The target is RsbS, the RsbT antagonist protein, from Thermomonosporaceae; the sequence shown may be one domain of it. The binder is an antibody Fv, made of a VH and a VL chain. Everything here is computed, not measured: the structures are predicted, and each verdict on binding is read from how the predicted interface scores.

Target sequence: MDRVPVLELDGVLLASIQTELTDATVVALQEDLLDRAAATGADGVVIDVSAVEVIDSYLARVLTEITLAVRMLAARTVVAGMRPAVAVTLVEMGLDLPGVETARSPAHALEMLARR

Starting design: VH: EVQLQQPGPVLVKPGPSVKISCKASGFINTNYVDHWVKQSHGKSLEWIGLVLTIVNKIYYNQQFKGKATLTVDTSSSTAYMDLNSLTSEDSAVYYCTRTELVSPSNNVWGTGTTVTVSS VL: QIVLTQSPALMAASPGEKVTITCSVSSSIRSRPLHWYQQKSETSPKPWIYGSSNLTSGVPVRFSGSGSGTSYSLTISSMEAEDAATYYCQQRKPFPYTFGGGTKLEIK

Residues are numbered sequentially along each chain. The site on the target combines helical stretches with the loop from Gly41 to Asp43 and the short turn at Ala74 and Ala75. Much of it is greasy: Leu34, Ala38, Leu68, Ala69, Met72 and Leu73. Around that lie charged residues, including Asp35, Asp43, Glu65 and Arg71.

In the starting design, VH covers the greasy part with Val33, Ile54, Val55, Thr99 and Leu101, while VH Lys57 and Tyr59 engage target Asp35. VL reaches the loop with Ser31 and Lys93, and VL Phe95 rests on target Ala38 and Leu73.

## Round 1: VH L52K + VL R32N

Is VH L52K + VL R32N tolerated without loss of affinity? No, predicted affinity is lost, and by a wide margin, so the incumbent stays. VH Leu52 lightly touches target Ala69 and Met72, and VL Arg32 grazes Gly41, Ala42 and Asp43. With both replacements, the model no longer places either residue reliably against the target. A charged lysine probably suits the greasy patch poorly, but the pair cannot be separated.

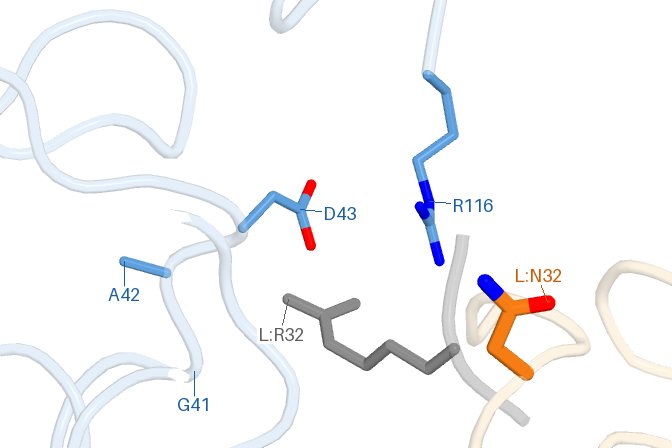
VL R32N laid onto the earlier design's pose, with the old side chain in gray, the new one in orange and target residues Gly41, Ala42, Asp43 and Arg116 in blue. Here and below, any dashes link polar atoms that lie close in one sampled model; the discussion ignores those that don't recur across predictions.

## Round 2: VH L52W + VL P94L

Could VH L52W + VL P94L weaken the interaction with the target? Yes, the prediction is much weaker binding, and the incumbent stays. VH Leu52 is the same residue beside target Ala69 and Met72; VL Pro94 lightly touches Ala38, Thr40 and Gly41. Again neither new side chain settles into a trustworthy position. Tryptophan is greasy but far bulkier than leucine, so size may be the problem at position 52, though P94L could share the blame.

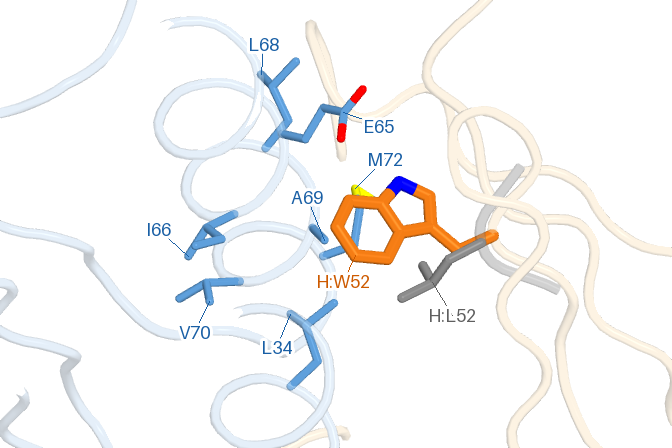
VH L52W laid onto the earlier design's pose, near target residues Leu34, Glu65, Ile66, Leu68, Ala69, Val70 and Met72.

## Round 3: VL P94K

Judge the VL P94K variant: does binding to the target drop? No, it is predicted to climb, and P94K joins the incumbent. Proline only skims target Ala38, Thr40 and Gly41, whereas Lys94 rests firmly on Gly41. Elsewhere the changes are mixed: VH Ile54 gains Ala69 and VL Arg30 gains Asp43, but VH Val55 loses Leu34, VH Thr99 loses Met72 and VL Ser31 loses its hydrogen bond to Asp43. Lysine's longer side chain may help it reach the loop, but the contacts explain the gain only in part.

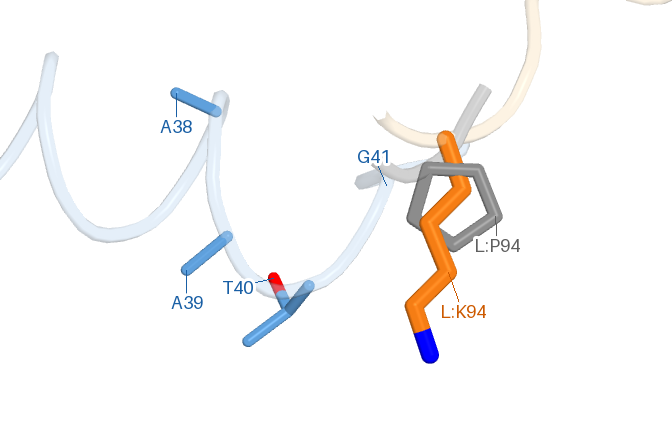
VL P94K near target residues Ala38, Ala39, Thr40 and Gly41.

## Round 4: VH T99D + VL F95V

Would VH T99D + VL F95V make the binder better? Probably, yes: the prediction improves, and both replacements are carried forward. VH Thr99 had only a faint touch on target Met72, and Asp99 has no lasting contact. VL Phe95 packs against Ala38; Val95 keeps that packing and adds a hydrogen bond between its backbone and Ala38's. VH Val55 also regains Leu34. The smaller valine may let the chains sit closer here, but the two replacements came together, so neither earns the credit alone.

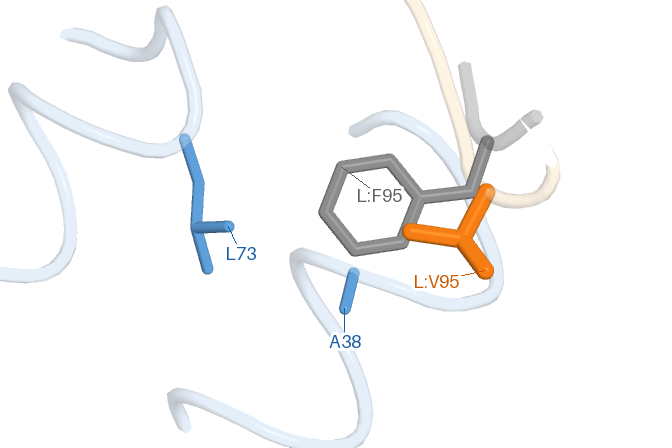
VL F95V near target residues Ala38 and Leu73.

## Round 5: VL K93N

Is binding to the target worse or better with VL K93N? Neither; it is predicted to be unchanged, and the incumbent keeps its lysine. VL Lys93 forms a salt bridge with target Asp43, hydrogen-bonds to the backbone of Gly41 and packs on that glycine. Asn93, shorter and uncharged, merely grazes Gly41. Losing that much without a penalty suggests these loop contacts add little to the prediction.

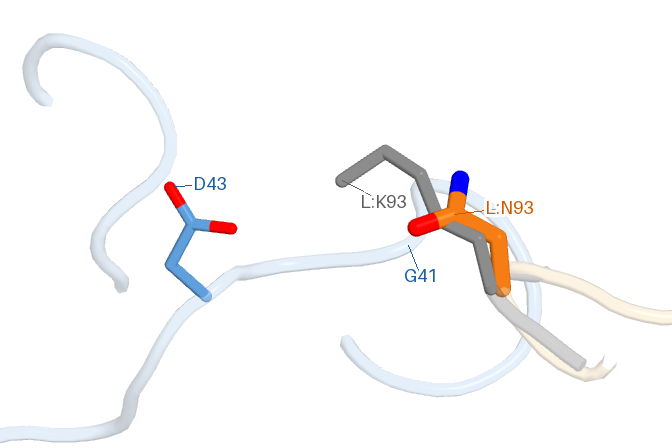
VL K93N near target residues Gly41 and Asp43.

## Round 6: VH P104T + VL P33L

Is the VH P104T + VL P33L variant a poorer binder of the target than the incumbent? No, it is predicted to be an equivalent binder, and the incumbent stays. Neither proline has a lasting contact with the target. Thr104 finds none either, and Leu33 just brushes Ala74. Nearby, VL Arg30 comes to rest on target Arg116 and VL Arg32 hydrogen-bonds to the backbone of Asp43. Replacing residues that do no work at the interface plausibly changes little.

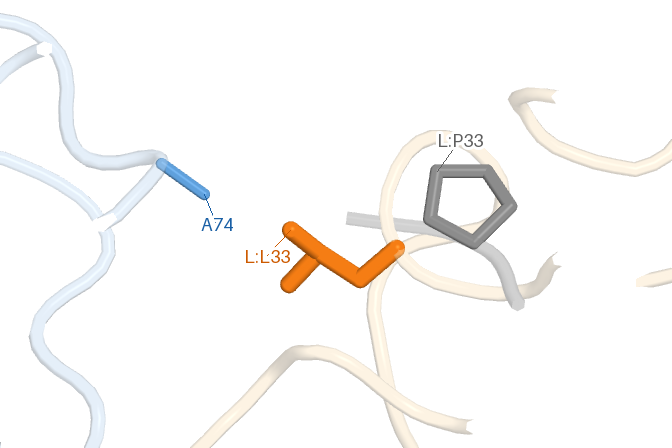
VL P33L near target residue Ala74.

## Round 7: VH P104T

Is VH P104T tolerated without loss of affinity when made alone? Yes, tolerated, with predicted affinity unchanged; the incumbent stays. Neither Pro104 nor Thr104 holds on to the target, which is probably why the swap is neutral.

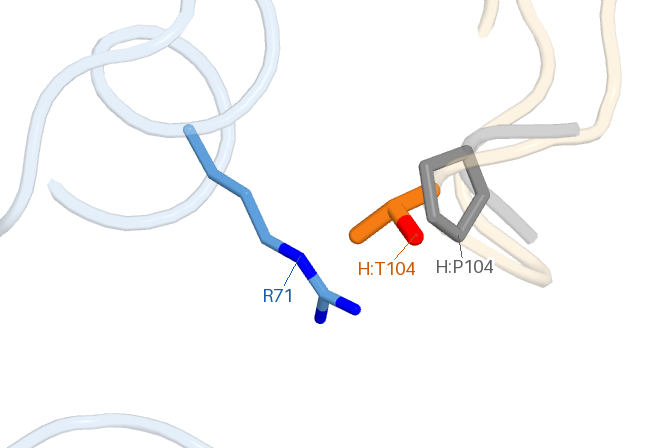
VH P104T near target residue Arg71.

## Round 8: VH L50W + VH L52Y

Could VH L50W + L52Y weaken the interaction with the target? Yes, the model expects a large loss, and the incumbent stays. VH Leu50 lightly touches target Leu73, while VH Leu52 now packs on Met72 and Leu73. Put two bulky aromatics here, and the model cannot place either with confidence. Crowding is a fair inference, and it would also fit the tryptophan tried at position 52, but Trp50 may contribute.

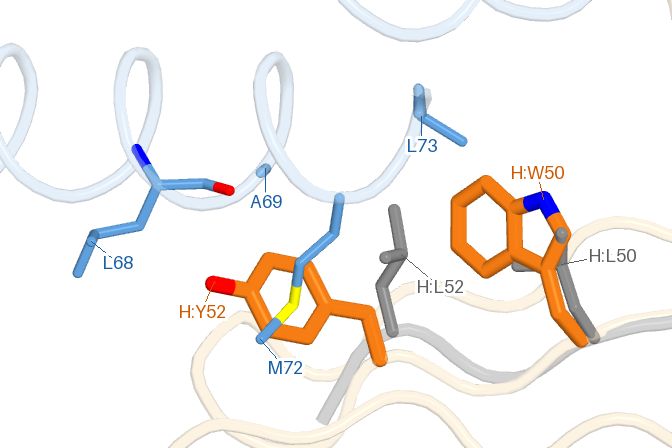
VH L52Y and L50W laid onto the earlier design's pose, near target residues Leu68, Ala69, Met72 and Leu73.

## Round 9: VH L101Y + VL R92T

Judge the VH L101Y + VL R92T variant: does binding to the target drop? No, the prediction holds steady, and the incumbent stays. VH Leu101 packs on target Leu68, Arg71 and Met72; Tyr101 keeps Leu68 and Met72 and exchanges Arg71 for Pro98. VL Arg92 grazes Leu73 and Ala74, and Thr92 still grazes Leu73. VL Arg32 gains Arg76, while VH Val55 loses Leu34. Tyrosine is large and aromatic enough to keep covering much of the same greasy surface, which may explain the tie.

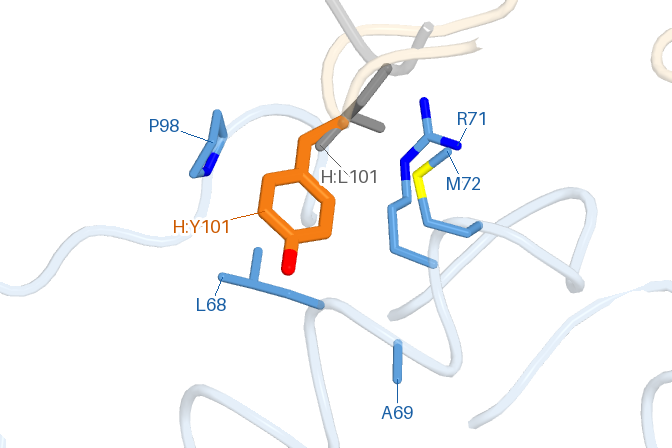
VH L101Y near target residues Leu68, Ala69, Arg71, Met72 and Pro98.

## Round 10: VH V55Y + VL R32P

Would VH V55Y + VL R32P make the binder better? Probably not; it looks worse, and the incumbent stays. VH Val55 packs on target Gln30, Leu34, Glu65 and Ala69. Tyr55 keeps all four and adds hydrogen bonds to Gln30 and to the backbone of Ile66. VL Arg32, however, hydrogen-bonds to the backbone of Ala74, and Pro32 has no lasting contact. VH Leu52 also trades Leu73 for Ala69, and VH Leu101 loses Arg71. Proline's lack of a polar side chain could account for the drop, but the pair leaves that unproven.

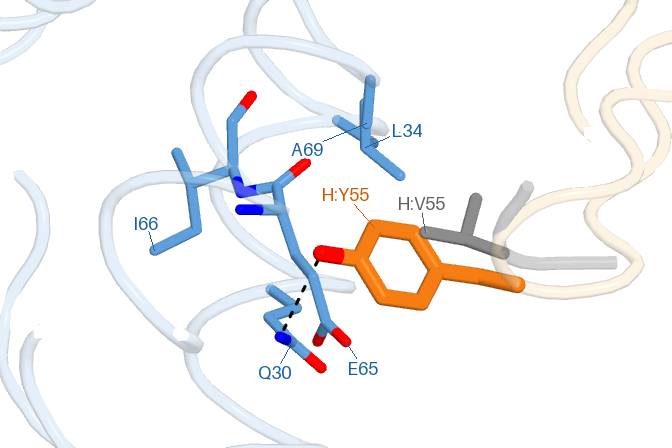
VH V55Y near target residues Gln30, Leu34, Glu65, Ile66 and Ala69.

## Round 11: VH Y59N + VL S31T

Is binding to the target worse or better with VH Y59N + VL S31T? Worse, by prediction, so the incumbent stays. VH Tyr59 hydrogen-bonds to target Asp35 and to the backbone of Leu34 and Asp35, and packs on Asp35 and Ala38. Asn59 only skims Asp35 and Ala38. On the other side, VL Thr31 gains a hydrogen bond to Asp43 and packs on it, where Ser31 had no steady contact. VH Leu52 loses Met72, and VH Val55 loses Leu34 and Ala69. The small asparagine probably cannot replace the large aromatic ring.

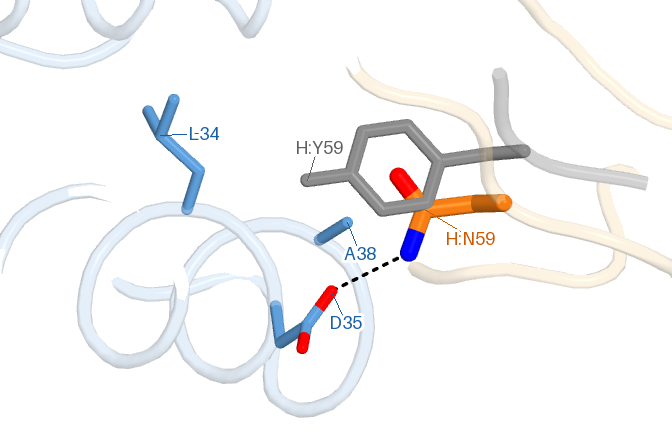
VH Y59N near target residues Leu34, Asp35 and Ala38.

## Round 12: VH Y32F + VH L101P

Is the VH Y32F + L101P variant a poorer binder of the target than the incumbent? No, it is predicted to be an equivalent one, and the incumbent stays. VH Tyr32 and Phe32 both just brush target Met72. Pro101 gives up Leu101's packing on Leu68 and Arg71, keeps Met72, and gains a hydrogen bond from its own backbone to Arg71. That new bond may offset the lost packing.

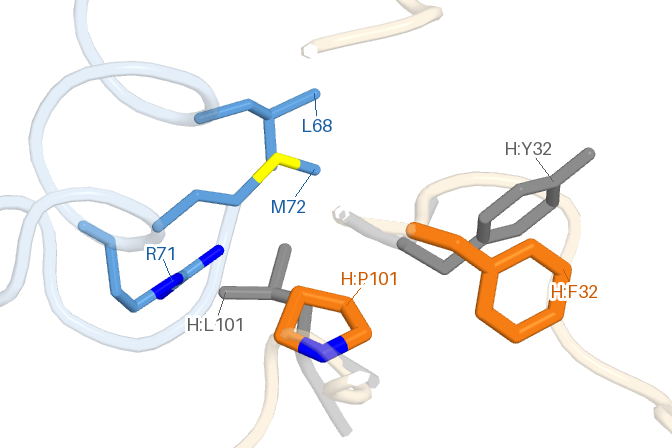
VH L101P and Y32F near target residues Leu68, Arg71 and Met72.

## Round 13: VH N31V + VH V102D

Is VH N31V + V102D tolerated without loss of affinity? Yes, and predicted affinity even improves, so both replacements join the incumbent. VH Asn31 packs on target Met72; Val31 packs on Met72 and Leu68. VH Val102 has no steady contact, while Asp102 forms a salt bridge with Arg71. VH Leu101 lets go of Leu68. A greasy side chain on a greasy patch and a negative charge facing a positive one both make sense, but their shares cannot be divided.

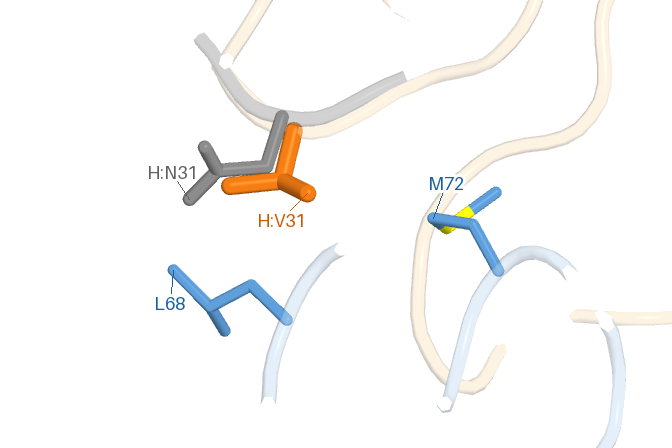
VH N31V near target residues Leu68 and Met72.

## Round 14: VH V33A + VH P104T

Could VH V33A + P104T weaken the interaction with the target? Unlikely; it is predicted to stay similar, and the incumbent stays. VH Val33 packs on target Met72, which the smaller Ala33 only grazes. Thr104 now touches Met72 lightly too, and VH Leu101 regains Leu68, but VL Arg32 loses its hydrogen bond to the backbone of Ala74. Other residues still cover Met72, which may be why a smaller one is affordable.

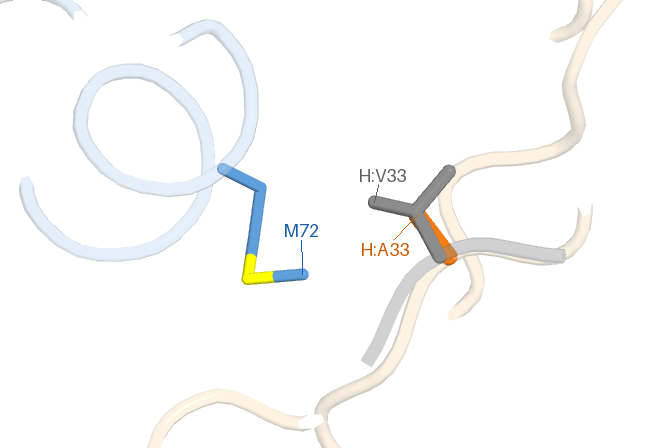
VH V33A near target residue Met72.

## Round 15: VH V33A + VH I54V

Judge the VH V33A + I54V variant: does binding to the target drop? No, it holds steady in the prediction, and the incumbent stays. Ala33 again only grazes target Met72. VH Ile54 packs on Glu65 and Leu68, and Val54 keeps both and adds Ala69. VH Val55 loses Gln30, and VL Arg32 again loses its bond to Ala74. Valine is nearly as large and just as greasy as isoleucine, so a small effect is plausible.

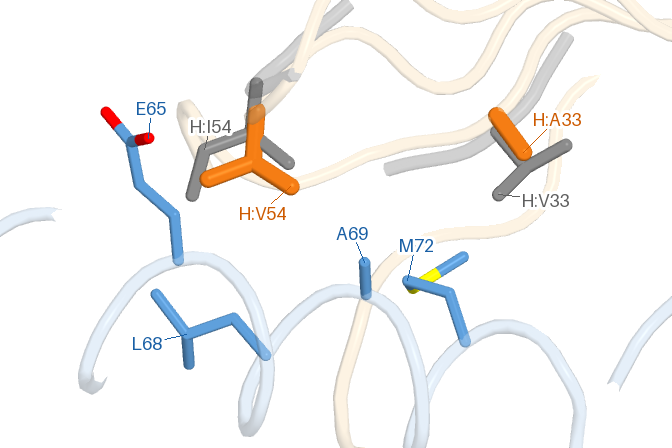
VH I54V and V33A near target residues Glu65, Leu68, Ala69 and Met72.

## The final design

The overall best is the incumbent from round 13, carrying VL P94K, VH T99D + VL F95V and VH N31V + V102D. It is predicted to bind far better than the starting design.

Final design: VH: EVQLQQPGPVLVKPGPSVKISCKASGFINTVYVDHWVKQSHGKSLEWIGLVLTIVNKIYYNQQFKGKATLTVDTSSSTAYMDLNSLTSEDSAVYYCTRDELDSPSNNVWGTGTTVTVSS VL: QIVLTQSPALMAASPGEKVTITCSVSSSIRSRPLHWYQQKSETSPKPWIYGSSNLTSGVPVRFSGSGSGTSYSLTISSMEAEDAATYYCQQRKKVPYTFGGGTKLEIK

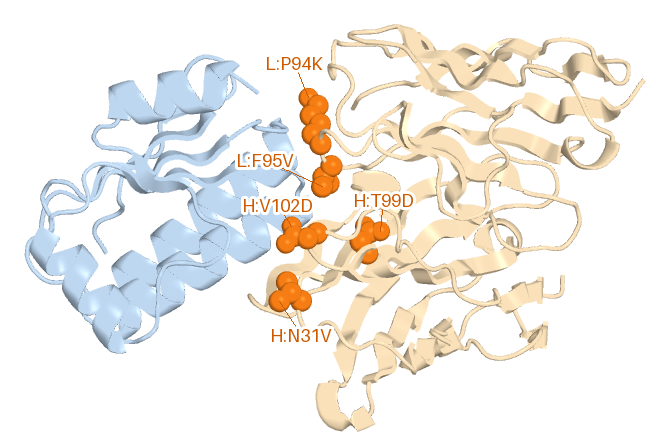
The whole final complex, with the target in pale blue, the binder in pale orange and the side chains that differ from the start as orange spheres.

## What this target wants from a binder

The predictions favor a greasy VH surface over target Leu68, Ala69 and Met72, supplied by Val31, Leu52, Ile54, Val55 and Leu101. Position 52 looks the least forgiving: lysine, tryptophan and tyrosine each coincide with a large loss, though always beside another replacement, so leucine is the safe choice. Positions 33, 54 and 101 appear more flexible.

At the edge of that patch, polar partners matter. VH Tyr59 is worth keeping for target Asp35, since its one replacement, asparagine, appears in a weaker pair. VH Asp102 suits Arg71, although its benefit is not isolated from that of Val31.

On VL, Lys94 has the clearest support, because it improves the prediction alone. Val95 is favored beside Ala38, with its credit shared with VH Asp99. Arg32 is best left in place: asparagine and proline both appear in weaker pairs. Lys93 looks optional despite its salt bridge, and VH position 104 is close to neutral.

What to avoid is bulk or charge at VH position 52, and the assumption that more contacts always mean a better prediction. Rounds 5 and 10 both argue against that.